# Tuning a minibinder against a DNA alkylation repair protein

The target is a DNA alkylation repair protein from Bacillota.

Target sequence: MTKRFTGEYAIRPLLKEHPQEVMKVLIDWSKDPNVHVRRLACEGVRIRLPWSEKIYVALDEFEHYAEILTNLKDDPEKFVQKSVGNNLNDLYKDAPEKADFLISEWQKTPTTKAQEWIIKHGRRNQK

Starting binder: QSPEVRALKRMLKSVVREIRDYAGGLSPEARRVNRAGDRSLDPKHGVRLILRLISILVKLIDAHQ

Predicted starting complex, target first:
């Protein structure tokens, strides 16, 4: 899709330079009515974004990161759910105990269909 | 053109002007007058402007699909 703006790559240098300020903005974006802004909030902060070097701001600022994903755990749009699931997949590769912790926090309330899909997608590479 | 797209384009022009003004604080005249240092280079302000630009562009591209 050569017409798509790839804002998820544009925010990563900013995220590295000003992690706390950018993470606060991403939390706000995770609550935006526009589906593409919400997806950007989690796709841009991924530890393992395709065609990009890894960044670990998600681990360094885990409380902010967990808030972003938690705001999106019940998102009605598959486009967003896929990004949240990919974030869980990244966590399973780099900090599996944090992925399990976040899922256990979500499951303190009844699991929604969005969450079921997201968790299955995030665990797709676990043995 | 939809009213939403026209509004987004106005917002884009405004944000671009703010970014030019932020960068224009680097001009020789602005730097010579600014005794308290280069406040136009505050990283947090620049970051917020760039993030606002990104969000407007995302909405514009979405509206043009």
């Amino acid at each position: 899709m050569t017409k798509r703006f790839t804002g998820e790559y544009a925010i990563r240098p900013l995220l590295k330079e000003h992690p706390q300020e950018v993470m606060k903005v991403l939390i706000d974006w995770s609550k935006d009515p526009n589906v593409h802004v919400r997806r950007l909030a989690c796709e841009g902060v991924r530890i393992r974004l395709p065609w990009s070097e890894k960044i670990y701001v998600a681990l360094d600022e885990f409380e902010h990161y967990a808030e972003i994903l938690t705001n999106l755990k019940d998102d009605p749009e598959k486009f967003v759910q896929k990004s949240v699931g990919n974030n869980l997949n990244d966590l399973y590769k780099d900090a599996p105990e944090k992925a399990d912790f976040l899922i256990s926090e979500w499951q303190k309330t009844p699991t929604t269909k969005a969450q079921e899909w997201i968790i299955k997608h995030g665990r797709r590479n676990q043995k | 053109q939809s009213p939403e797209v026209r509004a987004l384009k106005r917002m884009l022009k405004s944000v671009v002007r703010e970014i030019r003004d932020y960068a224009g604080g680097l001009s020789p005249e602005a730097r010579r007058v600014n005794r308290a240092g280069d406040r136009s280079l505050d990283p947090k302000h620049g970051v917020r402007l760039i993030l606002r630009l990104i969000s407007i562009l995302v909405k514009l591209i979405d509206a043009h699909q």

All structures and shifts in binding described here are computed predictions, and none has been checked by experiment.

## 1. G37→A

Problem: What does G37→A do in the binder's second helix?

Solution: The mutant is expected to be a much stronger binder and becomes the working design. It docks convincingly where the starting design does not, yet A37 makes no lasting target contact. Alanine favors helices more than glycine does, so it may steady the fold.

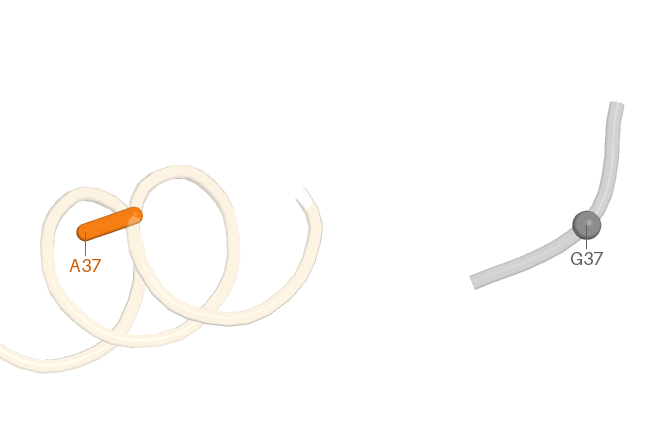
G37→A, with the old binder overlaid on the new pose, old side chain gray and new orange; target residues, otherwise blue, are too distant to appear. These views use one predicted model apiece and draw its polar contacts as dashes; the discussion ignores those that don't recur across predictions.

## 2. S14→R and K59→Y

Problem: How does S14→R in helix 1 combine with K59→Y in helix 3?

Solution: Much weaker binding is expected, so both are dropped. Binder S14 has no regular target partner, while K59 rests against target N34 and V37. The mutant cannot be placed reliably, leaving the responsible mutation unclear.

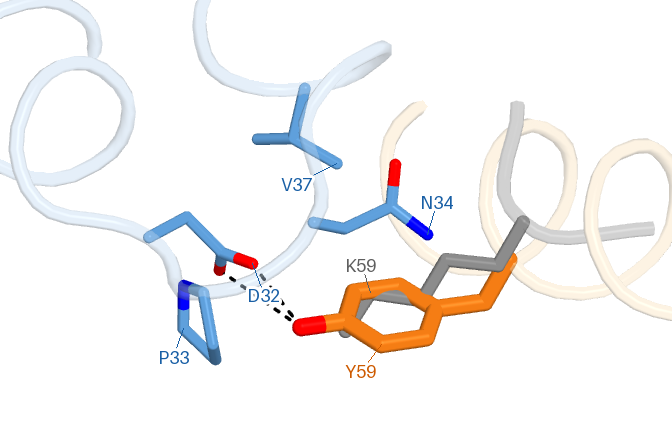
K59→Y beside target D32, P33, N34 and V37.

## 3. R35→E

Problem: What if R35→E reverses a charge in helix 2?

Solution: This mutant is expected to be a much weaker binder and is discarded. Neither side chain consistently reaches the target. Binder E18 and I50 even gain packing against target F5 and L14, respectively, so the contacts do not explain the decline.

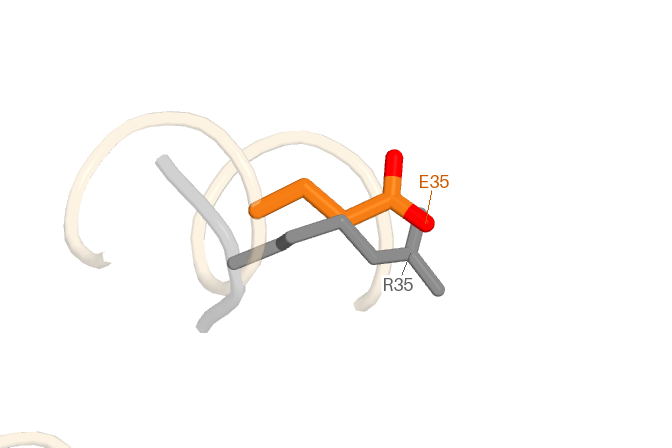
R35→E, with no target residue nearby.

## 4. E18→L and L57→T

Problem: What follows from E18→L in helix 1 and L57→T in helix 3?

Solution: The prediction is a much weaker binder, and neither mutation stays. Binder E18 lies against target T6, which binder L57 grazes; the mutant has no dependable placement. Threonine's lower helix propensity may contribute, but the effects cannot be separated.

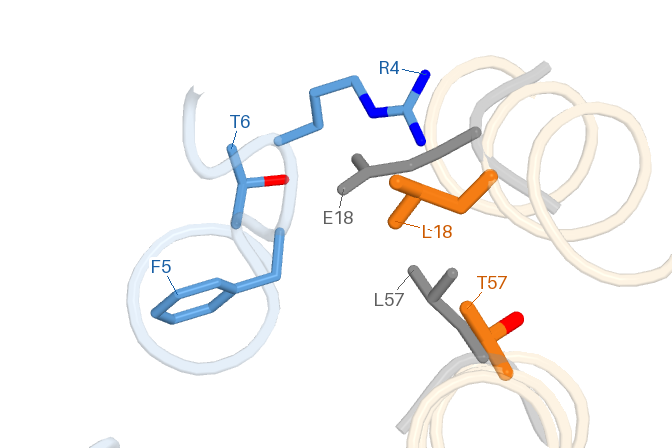
E18→L and L57→T with target R4, F5 and T6.

## 5. L51→D and S55→M

Problem: How does helix 3 respond to L51→D and S55→M?

Solution: Binding is expected to be much weaker, and the pair is rejected. Binder L51 nestles among target L14, V22, V25 and W29, and binder S55 also meets W29. The mutant's docking is uncertain, plausibly because burying a charged aspartate in this hydrophobic patch is costly, though methionine could also contribute.

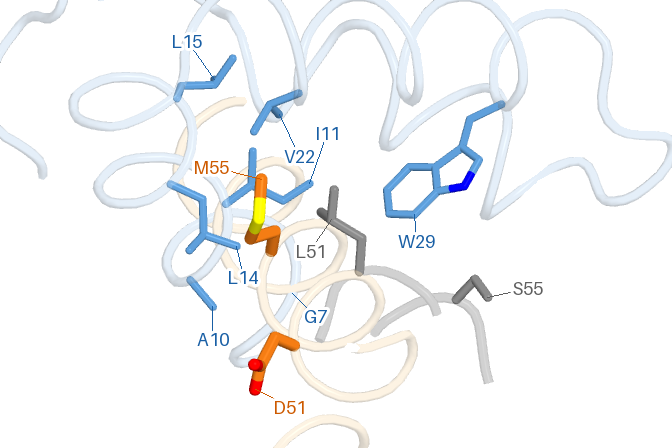
L51→D and S55→M overlaid on the earlier pose, near target L14, V22 and W29.

## 6. V47→T

Problem: What happens when V47→T trades a methyl for a hydroxyl in helix 3?

Solution: A much weaker binder is expected, so valine stays. Binder V47 contacts target L14 and H18, whereas the mutant finds no trustworthy placement. This particular design may be too marginal to absorb a loss of hydrophobic surface or helix stability.

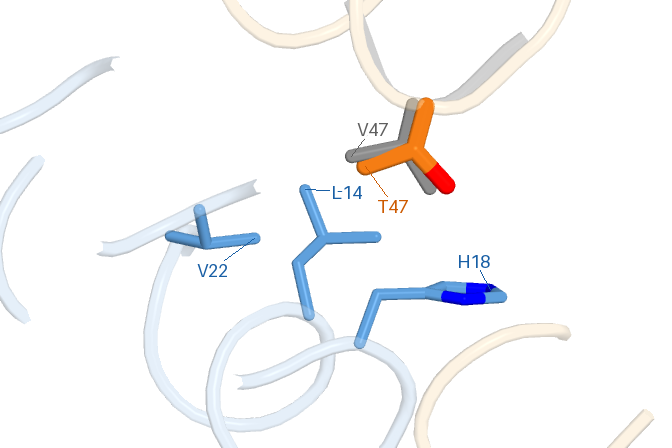
V47→T beside target L14, H18 and V22.

## 7. I61→Y and D62→E

Problem: What do I61→Y and D62→E do near the end of helix 3?

Solution: They are expected to make a weaker binder and are set aside. Binder I61 packs against target F5, but tyrosine only brushes target M1 and F5, perhaps fitting less well. Binder D62 hydrogen-bonds to target N34 and H36; glutamate loses the H36 bond while still leaning on that residue.

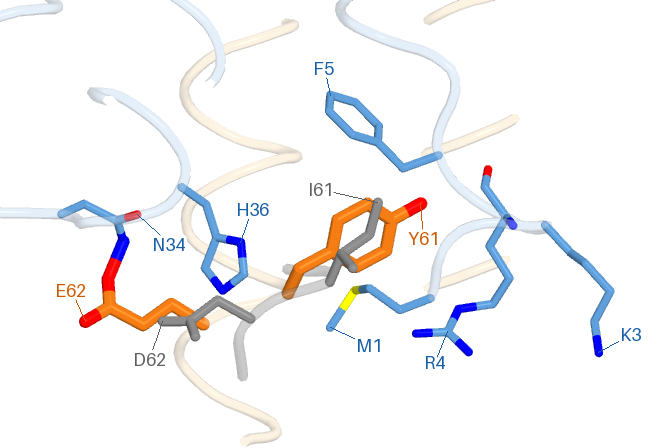
I61→Y and D62→E near target M1, F5, N34 and H36.

## 8. E4→G

Problem: What comes of removing a helix 1 side chain with E4→G?

Solution: The mutant is expected to be a weaker binder, so E4 remains. Glycine removes a like-charge encounter with target E17, but also a hydrogen bond to target H18. Binder V58 and I61 lose contact with target F5 too. These losses, or a floppier helix, may outweigh the relief from repulsion.

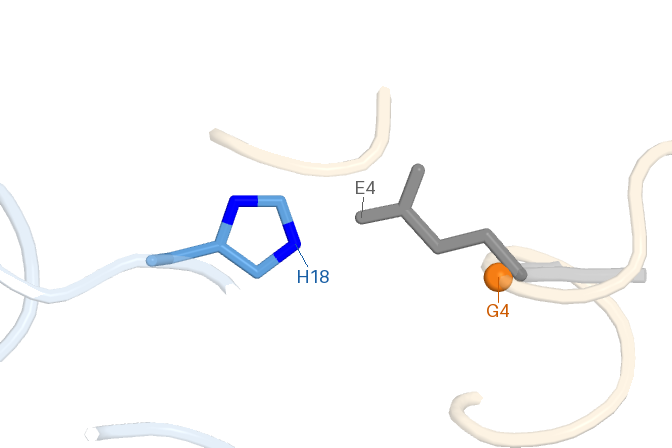
E4→G beside target H18.

## 9. S55→R and K59→Y

Problem: How do S55→R and K59→Y fare together in helix 3?

Solution: Stronger binding is expected, and both join the working design. Binder R55 keeps serine's contact with target W29 and adds a salt bridge to target D32. Binder Y59 retains lysine's packing against target N34 and V37, while also touching and hydrogen-bonding to D32. Engaging this acidic loop residue probably outweighs binder V58 and I61 slipping off target F5, though neither mutation can claim sole credit.

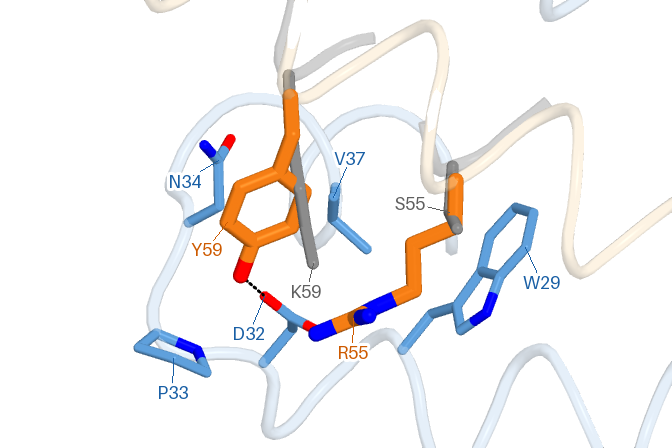
S55→R and K59→Y with target W29, D32, N34 and V37.

## 10. G46→L and V47→T

Problem: What about the helix 3 neighbors G46→L and V47→T?

Solution: This mutant is expected to be a stronger binder and takes over as the working design. Binder T47 keeps valine's contact with target L14 but loses target H18, while binder I61 regains target F5. Position 46 has no persistent target contact before or after, so leucine may help by stiffening the helix.

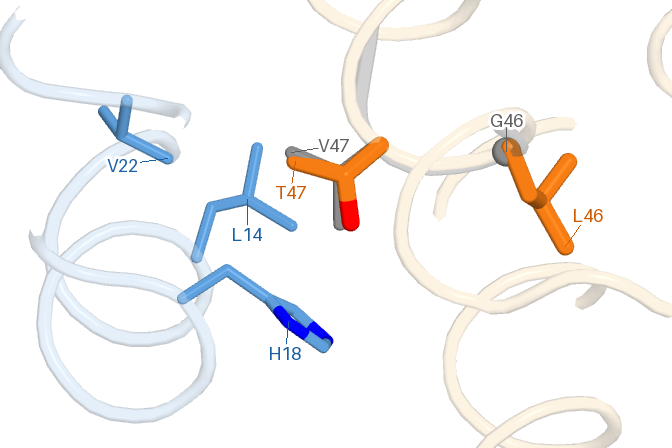
G46→L and V47→T near target L14, H18 and V22.

## 11. E4→D and L51→I

Problem: What is the effect of E4→D in helix 1 with L51→I in helix 3?

Solution: Expected binding is much weaker, and neither is kept. Binder D4 remains near the like-charged target E17 but loses the hydrogen bond to target H18, which binder T47 now touches. Binder I51 meets the same hydrophobic residues as leucine. The lost bond or isoleucine's different branching could be responsible.

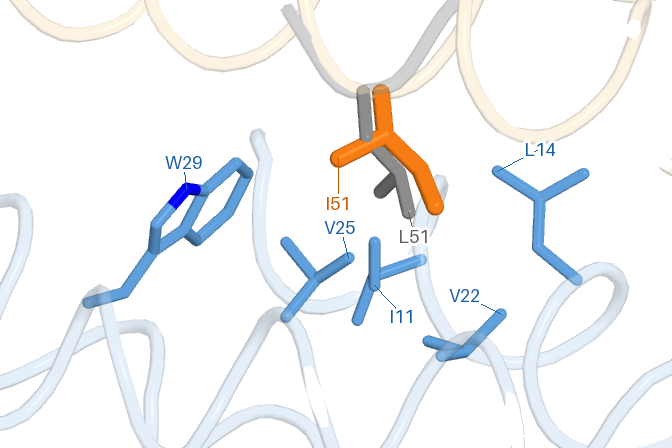
L51→I among target I11, L14, V22, V25 and W29.

## 12. D62→E

Problem: What does D62→E do alone in helix 3?

Solution: The mutant is expected to be a comparable binder, and D62 stays. Glutamate again keeps the bond to target N34 and packing with target H36, losing only the H36 hydrogen bond. That bond appears dispensable, pointing to I61→Y as the likelier problem in mutant 7.

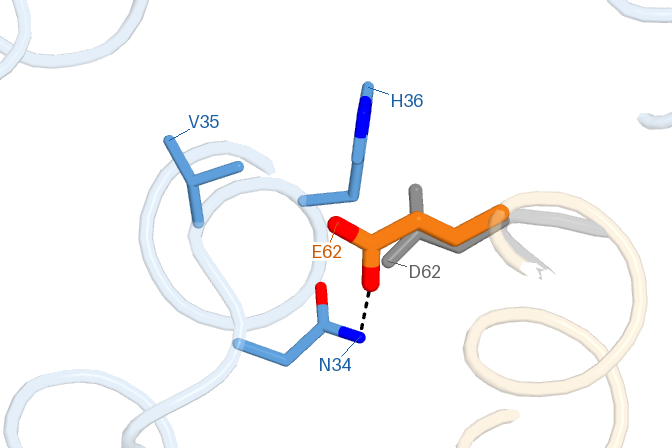
D62→E beside target N34, V35 and H36.

## 13. V33→I and A37→G

Problem: How does helix 2 take V33→I and A37→G?

Solution: A much weaker binder is predicted, so both are discarded. Neither position holds on to the target before or after. Elsewhere, binder E4 loses target H18 and binder M11 loses target P13, although binder T47 and I50 gain contacts. A helix loosened by glycine would fit mutant 1, but V33→I is untested alone.

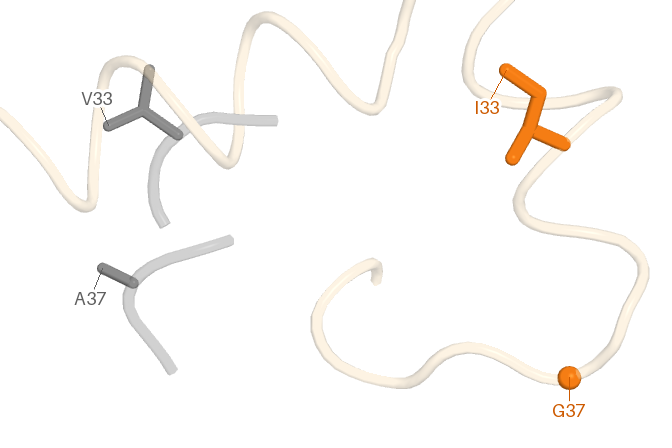
V33→I and A37→G, with the old binder overlaid on the new pose and no target residue nearby.

## 14. T47→V

Problem: What happens if T47→V restores valine in helix 3?

Solution: Binding is expected to be about the same, and T47 remains. Valine keeps target L14 and adds target H18, while other contacts rearrange. Since either residue serves here, G46→L likely drives the gain in mutant 10, and it may help the binder tolerate threonine.

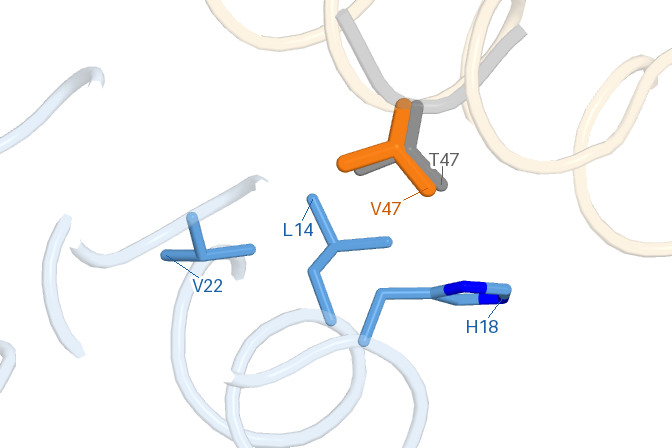
T47→V beside target L14, H18 and V22.

## 15. P43→Q and Y59→W

Problem: Where do P43→Q and Y59→W, both in helix 3, lead?

Solution: The pair is expected to give a much weaker binder and is dropped. Binder position 43 skims target H18 either way. Binder W59 still hydrogen-bonds to target D32 and touches N34, but trades packing against target D32 and V37 for P33. Binder E4 also loses its bond to target H18. The larger ring may fit poorly, though removing proline could matter too.

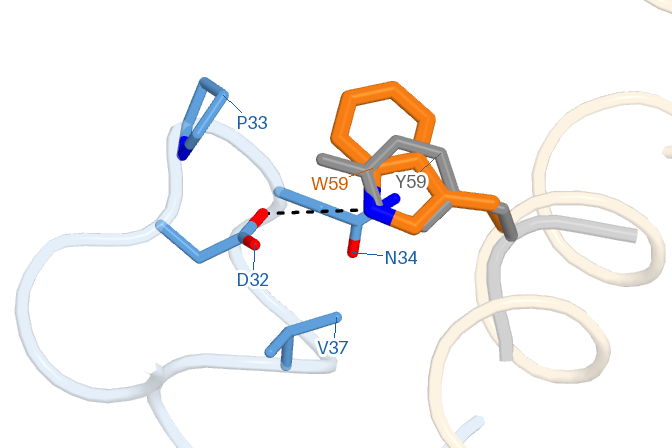
Y59→W with target D32, P33, N34 and V37.

## 16. L41→N and H45→R

Problem: What results from L41→N in a binder loop and H45→R in helix 3?

Solution: The mutant is expected to be a similar binder, leaving the working design unchanged. Neither position engages the target consistently, before or after, which fits the neutral result.

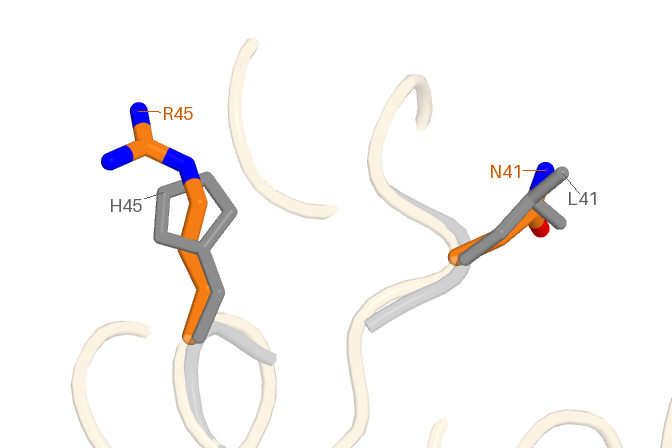
L41→N and H45→R, with no target residue in range.

## What this target wants

The best design carries G37→A, G46→L, V47→T, S55→R and K59→Y. It has a confidently modelled interface and is expected to be a much stronger binder than the starting design.

Final binder: QSPEVRALKRMLKSVVREIRDYAGGLSPEARRVNRAADRSLDPKHLTRLILRLIRILVYLIDAHQ

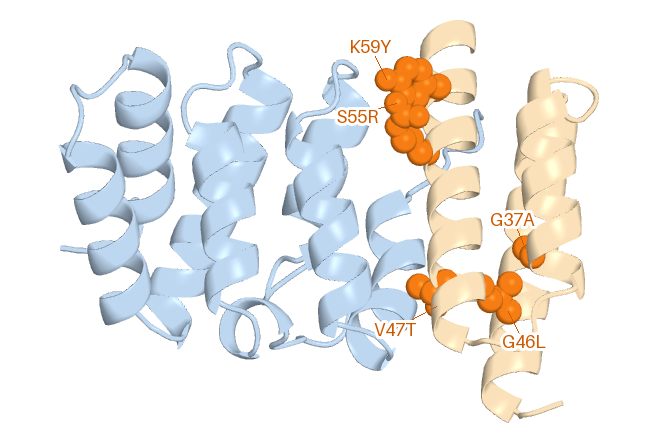
The final complex, with the target pale blue, the binder pale orange and mutated side chains as orange spheres.

The predictions favor an interface carried by binder helix 3. Leucine at 51 suits the hydrophobic patch of target L14, V22, V25 and W29, while the binder's aliphatic I54, L57, V58 and I61 cover target F5. Arginine at 55 and tyrosine at 59 together engage target D32, and binder R48 forms a salt bridge with target E21. From helix 1, M11 packs against target P13 and L14, and E4 hydrogen-bonds to target H18.

They also favor helix-forming residues over glycine at binder positions 37 and 46. With those in place, position 47 accepts valine or threonine, and 62 accepts either acidic side chain. The predictions argue against E4→G and R35→E and, less certainly because the mutations come in pairs, against aspartate or isoleucine at 51, tryptophan at 59 and tyrosine at 61.